The target is a STAS domain-containing protein from Pseudomonadota, possibly represented here by a single domain. Its binding site is mostly helical, mixing nonpolar and aromatic side chains with charged ones. The binder is a 125-residue nanobody, numbered sequentially along the chain rather than by an antibody scheme.

Target sequence: MSQDAPRSWRPTTQLTFETAGEMRDAARRAVAEGARRIDLSEVPQADSAGLALLLDVCREAKRQKQSIDIVGLPDGLTSLADLYGVSDLLPLADSASA

Starting binder: QVQLVESGGGSVQAGGSLRLSCAASGNNARILQMGWFRQGPGKEREGVASISIRSGSTYYTDSVKGRFTISQDNAKNTIYLQMNSLKPEDTAMYFCAGLFLVPDPDGSKSLRFYWGRGTQVTVSS

Predicted starting complex, target first:
């Protein structure tokens, strides 16, 4: 009997200001289809707009009482989250436990 | 509350020009980056151009390079998109978007991404 791992949304495109519209739509669809994990391990590039998008997705999931976690956060986003003082708002999980 | 208000849309013949404006207003949020997206009929919303407010660095999607220019007037909290040599495929609803650092009621700060309502650009052949 197969037990499903949490469904993951695993984008492979950049998570930046320029892609924010496409990525917002993709994240919304994935969560609506049951994704409870955001896997960023294959994202080639991310900036502050990408961080804001992640925070928005997590905030909306929390408002709807859904559990979301994030794995594979790029080092650049870790640094930006520290700079902006929002690290505590990211529901990070150990990528090995994914 | 942050608001983004676009203006300058309209109808123009192919080869023509339009200038879009987007004014940001609101609760003393700090603007980090602003830009333009567009959505054509039956298509996904795509990024067109953006500008980092502090550095002035710009980005353009390939299909508009050399034809569109993004600029800013920080005194008015406004960005502009000068659109030259317009083509029918540029027809879309154009949305302003912005990344802001916003104080929350509990004293913390949030990075927030805001959208305007859009302004229609129609390019006839």
């Amino acid at each position: 009997m197969s037990q499903d791992a949490p469904r993951s949304w695993r984008p492979t495109t950049q998570l930046t200001f320029e892609t924010a519209g496409e990525m917002r739509d993709a994240a919304r669809r994935a969560v609506a289809e049951g994704a409870r994990r955001i896997d960023l391990s294959e994202v080639p590039q991310a900036d502050s707009a990408g961080l804001a998008l992640l925070l928005d997705v997590c905030r909306e999931a929390k408002r709807q009482k859904q559990s979301i976690d994030i794995v594979g956060l790029p080092d650049g986003l870790t640094s930006l989250a520290d700079l902006y003082g929002v690290s505590d708002l990211l529901p990070l999980a150990d990528s090995a436990s994914a | 509350q942050v608001q983004l208000v676009e203006s300058g849309g309209g109808s123009v013949q192919a080869g023509g020009s339009l200038r879009l404006s987007c004014a940001a207003s609101g609760n003393n949020a700090r603007i980090l980056q602003m830009g333009w997206f567009r959505q054509g009929p039956g298509k996904e919303r795509e990024g067109v151009a953006s500008i980092s407010i502090r550095s002035g660095s710009t980005y353009y999607t390939d299909s508009v390079k050399g034809r569109f220019t993004i600029s800013q007037d920080n005194a008015k909290n406004t960005i502009y998109l000068q659109m030259n040599s317009l083509k029918p495929e540029d027809t879309a609803m154009y949305f302003c978007a912005g990344l802001f650092l916003v104080p929350d009621p509990d004293g913390s700060k949030s990075l927030r991404f805001y959208w305007g309502r859009g302004t229609q650009v129609t390019v006839s052949s």

All structures here are modeled, so read every effect on binding as a prediction, not a measurement.

At the start, the binder's CDR1, CDR2, CDR3 and framework all meet the stretch around target Phe17, while CDR1 and CDR3 also reach target Tyr84. Each trial edits the current lead, initially this starting binder.

## Trial 1

For Q33E, the predicted verdict is an improved binder. In CDR1, Glu33 packs on target Phe17 as glutamine did, but brings a negative charge near target Glu18 and Asp47. Binder Gly47 also loses its backbone hydrogen bond to Glu18. These contacts do not explain the gain. The variant becomes the current lead.

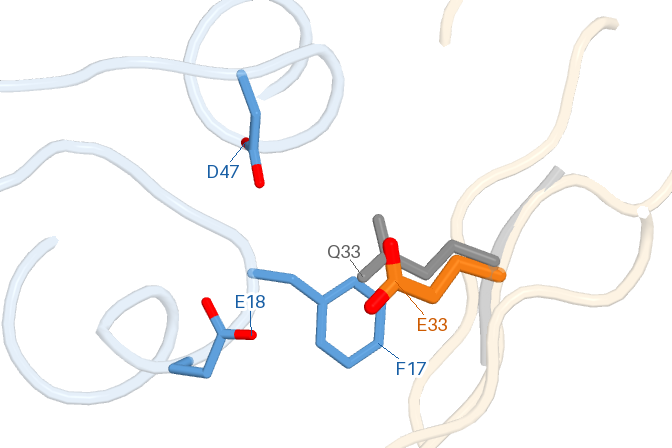
Q33E by target Phe17, Glu18 and Asp47, with the old side chain gray, the new one orange and target residues blue. Only one of the repeated predictions is pictured each time, with dashes for its possible hydrogen bonds; some don't hold up in repeat predictions, and the text doesn't count them.

## Trial 2

Consider E33Y + G35F + S50W, which is predicted to worsen binding greatly. All three binder positions lie against target Phe17, Gly35 only marginally. The variant has no reliable placement, so its new contacts are unknown. Three added aromatic rings may overcrowd this spot.

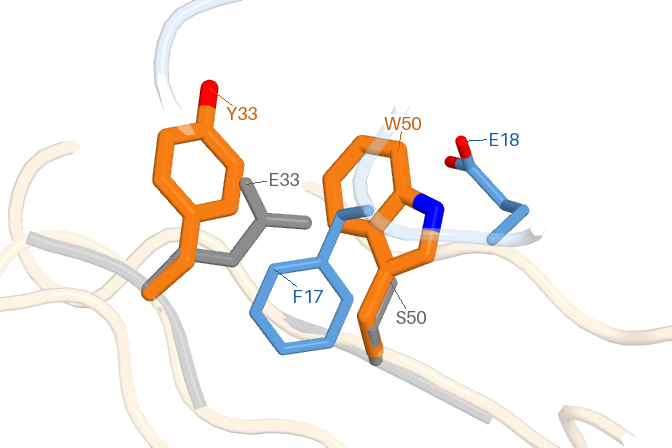
E33Y and S50W overlaid on the earlier pose, near target Phe17 and Glu18.

## Trial 3

In predicted binding, R54K + Y59M + F113N is a large step backward. Binder Arg54 has no lasting contact, but Tyr59 in CDR2 rests on target Glu18, and Phe113 in CDR3 covers target Phe17, Ala20 and Ala49. Losing both rings may be why no dependable pose emerges.

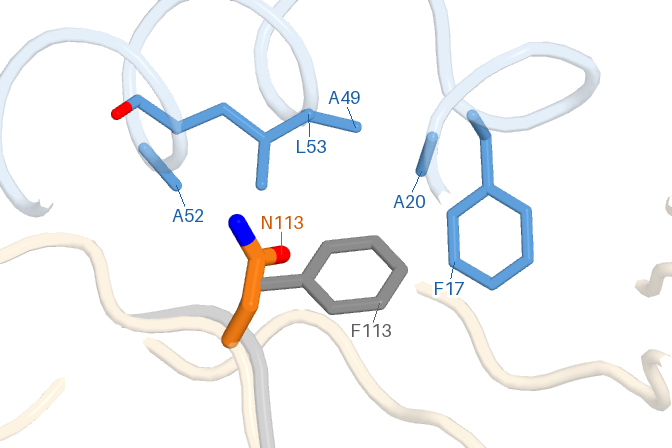
F113N overlaid on the earlier pose, amid target Phe17, Ala20, Ala49, Ala52 and Leu53.

## Trial 4

Modeled here is K109N, which appears to leave binding about the same. In CDR3, Lys109 grazes target Tyr84 and Val86, whereas asparagine hydrogen-bonds to the Tyr84 backbone. Such a bond may merely replace one with water. The current lead stays.

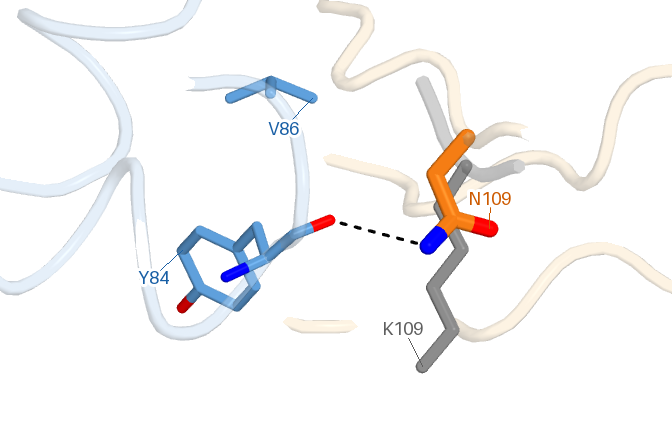
K109N beside target Tyr84 and Val86.

## Trial 5

The computed verdict on Y59F + G98F + L99Y + L111N is a badly impaired binder, with no trustworthy pose. Binder Tyr59 loses its hydroxyl by target Glu18. In CDR3, rings replace Gly98 and Leu99 near target Phe17, and a polar amide replaces Leu111, which lies on target Ser48, Leu51, Ala52 and Tyr84. Crowding and lost nonpolar packing could both contribute.

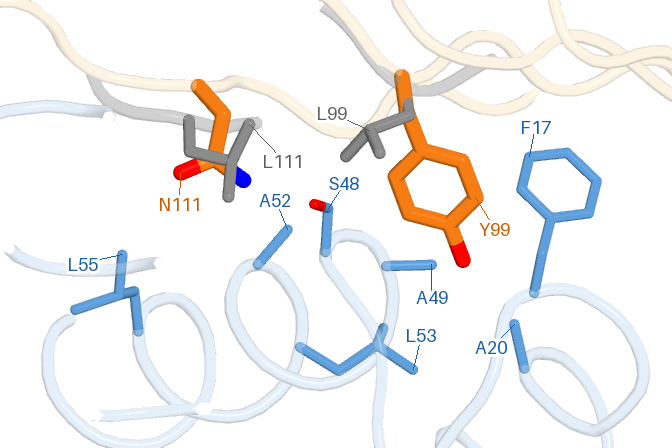
L111N and L99Y overlaid on the earlier pose, by target Phe17, Ser48, Ala49 and Ala52.

## Trial 6

Consider R30K + L101I + F113L, which is expected to improve binding. Binder position 30 makes no sustained contact either way, and Ile101 retains leucine's packing on target Tyr84. Leu113 keeps target Phe17 but gives up Ala20 and Ala49. Smaller leucine may seat more easily, though no edit is isolated. All three carry forward.

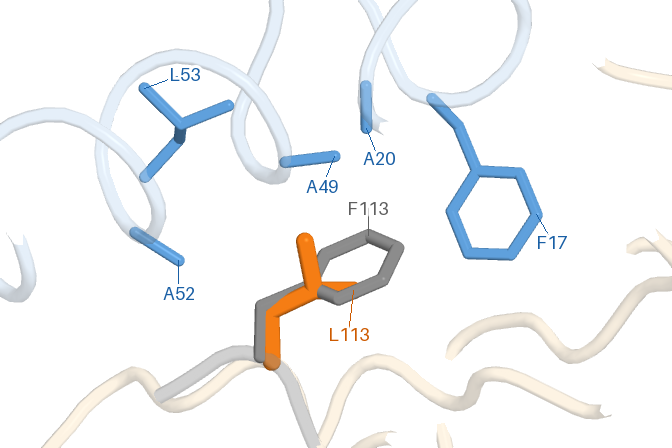
F113L amid target Phe17, Ala20, Ala49, Ala52 and Leu53.

## Trial 7

M34A + L111V + L113N falls far behind the current lead in predicted binding, and its pose is uncertain. Binder Met34 only brushes target Phe17. Valine shortens the reach of binder position 111 toward target Leu51 and Tyr84, and Asn113 offers Phe17 a polar partner. Together they probably thin the nonpolar interface.

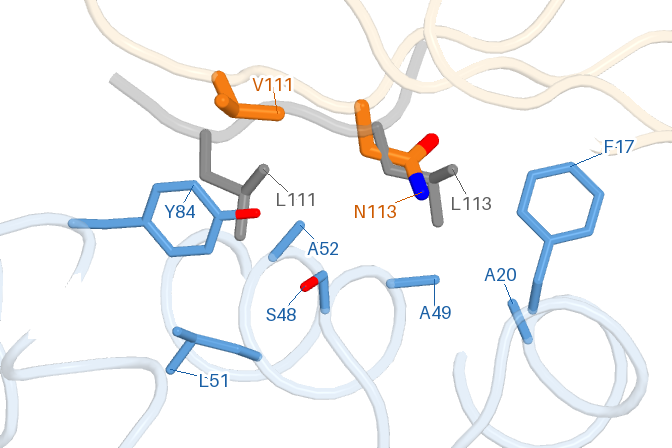
L111V and L113N overlaid on the earlier pose, near target Phe17, Leu51, Ala52 and Tyr84.

## Trial 8

Modeled next is E33L + Y59V + L99I + L111F, which appears to impair binding severely. The edits alter the binder's contacts with target Phe17, Glu18, Ser48 and Tyr84 at once, and no credible pose remains. Every replacement is hydrophobic, suggesting that greasiness is not enough without the matching shape.

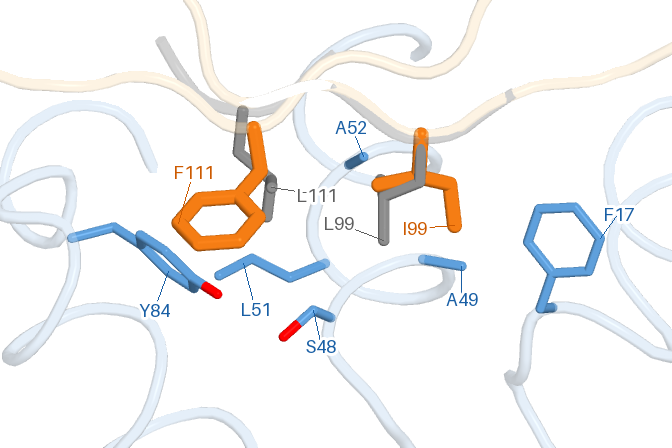
L111F and L99I overlaid on the earlier pose, by target Ser48, Ala49, Leu51 and Tyr84.

## Trial 9

For L32I, the predicted verdict is a much poorer binder. In CDR1, leucine skims target Tyr84, while isoleucine packs against it. However, binder Leu113 loses target Phe17, and binder Glu33 moves away from target Glu18. The local gain seems to come with a costly shift in pose.

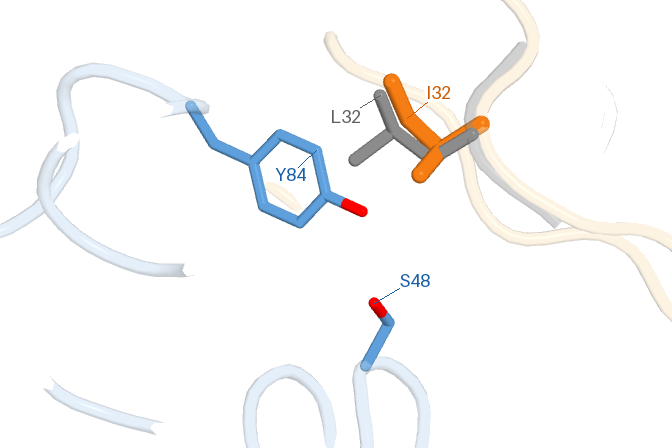
L32I near target Ser48 and Tyr84, with the old binder overlaid on the new pose.

## Trial 10

Consider E33Y + I101M + L113I, which is predicted to weaken binding sharply. Binder Glu33 and Leu113 both pack on target Phe17, and Ile101 on target Tyr84. The variant cannot be placed with confidence. A bulky tyrosine and earlier branching at 113 may fit poorly around Phe17, but flexible Met101 could also matter.

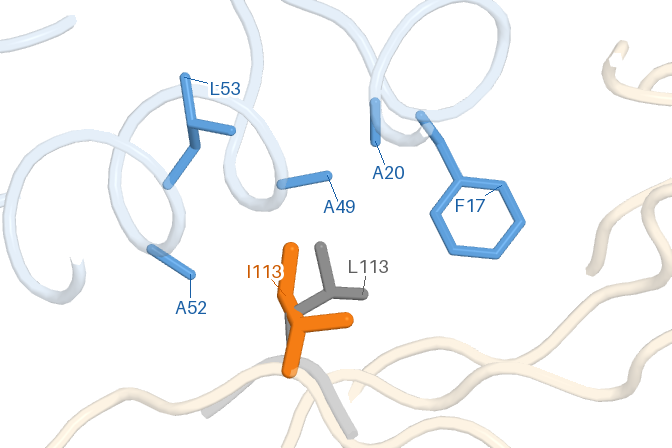
L113I amid target Phe17, Ala20, Ala49, Ala52 and Leu53.

## Trial 11

In modeled binding, S55G + I101L + L113F is a step backward. Binder position 55 stays off the interface. Phe113 regains target Ala20 and Ala49, while Leu101 now only grazes target Tyr84. This reversal of two edits from trial 6 supports Ile101 and Leu113 as a pair, although glycine's flexibility could contribute.

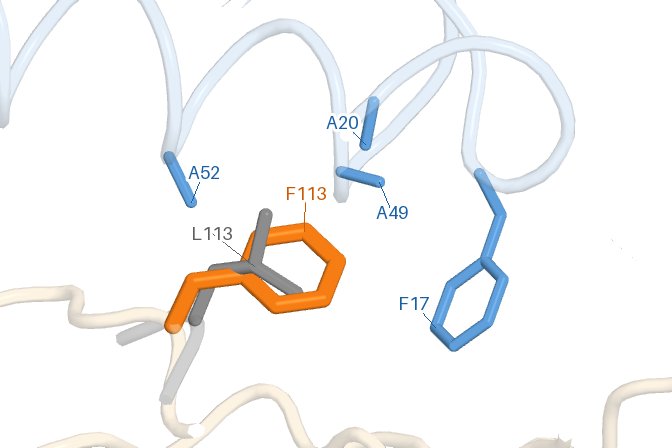
L113F against target Phe17, Ala20, Ala49 and Ala52.

## Trial 12

The model of M34V + Y59H + L99V + L113G points to greatly impaired binding, with no settled pose. All four binder side chains shrink. Valine may fall short of target Ser48 and Ala49, which Leu99 covers, and Gly113 has no side chain to offer target Phe17.

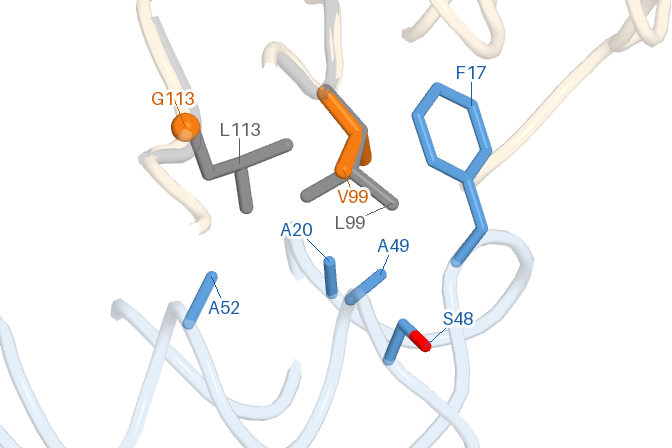
L99V and L113G overlaid on the earlier pose, near target Phe17, Ser48 and Ala49.

## Trial 13

The computed verdict on G35L is a severely impaired binder. Gly35 in CDR1 lies just within reach of target Phe17, and leucine alone abolishes any reliable pose. Together with G35F in trial 2, this suggests there is no room for a large side chain.

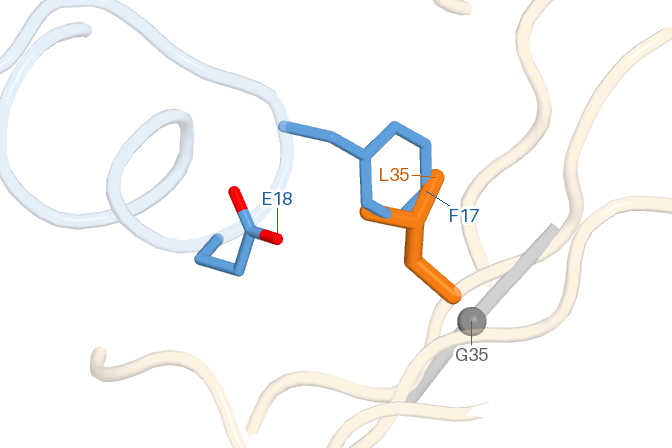
G35L overlaid on the earlier pose, beside target Phe17 and Glu18.

## Trial 14

Consider L32M + Y59N + A97E + L113N, which is expected to worsen binding greatly. Binder Leu32 and Tyr59 border target Tyr84 and Glu18, respectively. Binder Ala97 and Leu113 adjoin target Phe17, where burying a charge and an amide would probably be costly. No convincing pose is available to confirm this.

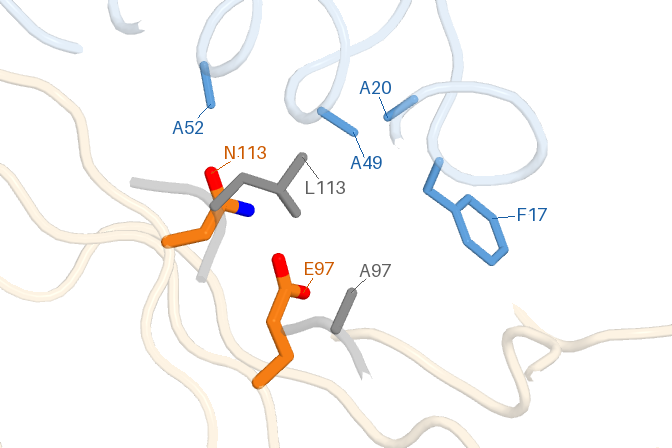
L113N and A97E near target Phe17, Ala20, Ala49 and Ala52.

## Trial 15

E33Q + S52T + F100V + L113P is predicted to bind far worse than the current lead, and its placement is unresolved. Binder Ser52 and Phe100 have no persistent contacts. Gln33 undoes the gain of trial 1, and proline may distort the backbone where Leu113 meets target Phe17.

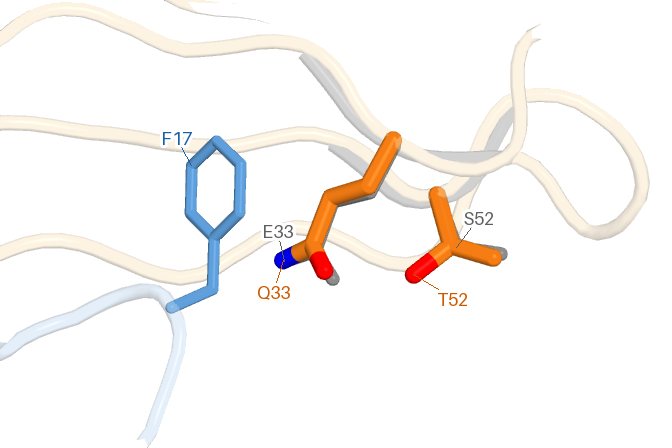
E33Q and S52T overlaid on the earlier pose, with target Phe17.

## Trial 16

Modeled here is I31A + V102T + K109N, which appears to enhance binding. Binder positions 31 and 102 lack stable contacts before and after. Asn109 trades a glancing touch on target Val86 for a hydrogen bond to the target Tyr84 backbone. K109N alone was neutral in an earlier lead, so that bond cannot simply take the credit. This becomes the current lead.

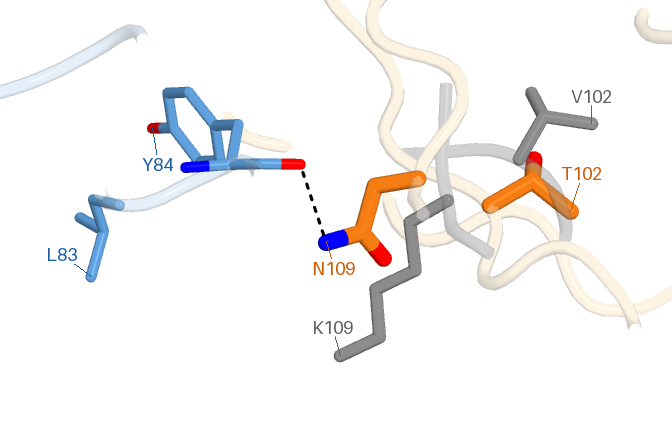
K109N and V102T near target Leu83 and Tyr84.

## Trial 17

For L32I + S55R + F100Y + D104H, the predicted verdict is an improved binder. Binder Ile32 again turns a light touch on target Tyr84 into packing, while the other three positions remain without regular contact. Since L32I alone fared badly in trial 9, its effect seems to depend on the surrounding loops. All four edits carry forward.

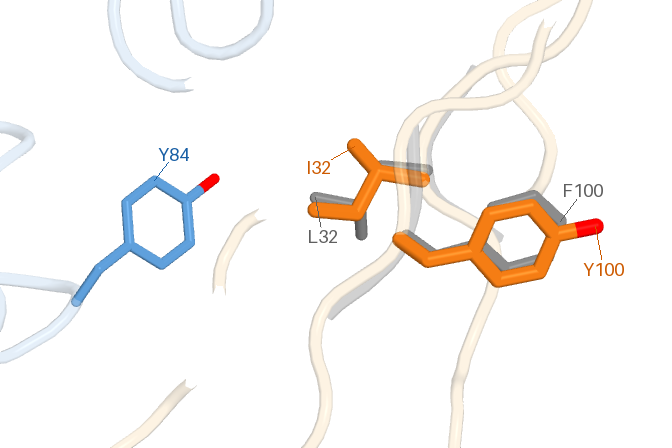
L32I and F100Y near target Tyr84.

## Trial 18

Consider Y59F + I101Y + L111D, which is predicted to worsen binding greatly, leaving no dependable pose. The binder loses a hydroxyl near target Glu18 and gains bulk by target Tyr84. Aspartate replaces Leu111, which packs on target Leu51, Ala52, Leu55 and Tyr84, a surface likely to resist a buried charge.

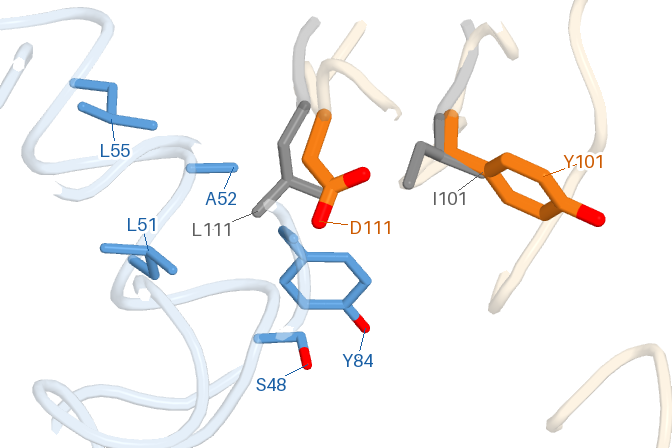
L111D and I101Y overlaid on the earlier pose, by target Leu51, Ala52, Leu55 and Tyr84.

## What this target wants

The best design comes from trial 17. It has a confidently modeled interface and far better predicted binding than the start.

Final binder: QVQLVESGGGSVQAGGSLRLSCAASGNNAKAIEMGWFRQGPGKEREGVASISIRRGSTYYTDSVKGRFTISQDNAKNTIYLQMNSLKPEDTAMYFCAGLYITPHPDGSNSLRLYWGRGTQVTVSS

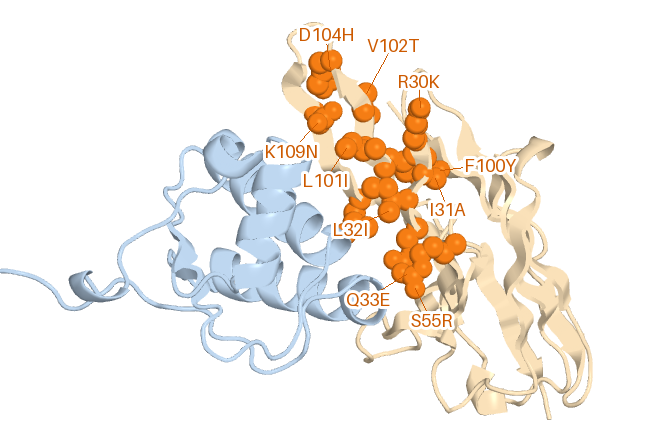
The final complex, with the target pale blue, the binder pale orange and side chains changed from the start as orange spheres.

The predictions favor close packing around two target aromatics. Phe17 is met by binder Glu33, Phe37, Ser50 and Leu113, with glycine at 35 apparently leaving room. Tyr84 takes the aliphatic side chains of binder Ile32, Ile101 and Leu111, plus a backbone hydrogen bond from Asn109, though Ile32 and Asn109 appear only in combined gains.

Elsewhere, binder Leu99 covers target Ser48 and Ala49, and Tyr59 rests on target Glu18. Framework Trp115 lies on target Ala20, Gly21 and Arg24, and binder Arg112 forms a salt bridge with target Asp56.

The models argue against bulk at binder position 35. Less firmly, because these edits always came in groups, they disfavor polar residues at 111 and 113 and replacing Tyr59, Leu99 or Leu111. They favor medium-sized nonpolar side chains that fit the existing pose over simply adding contacts.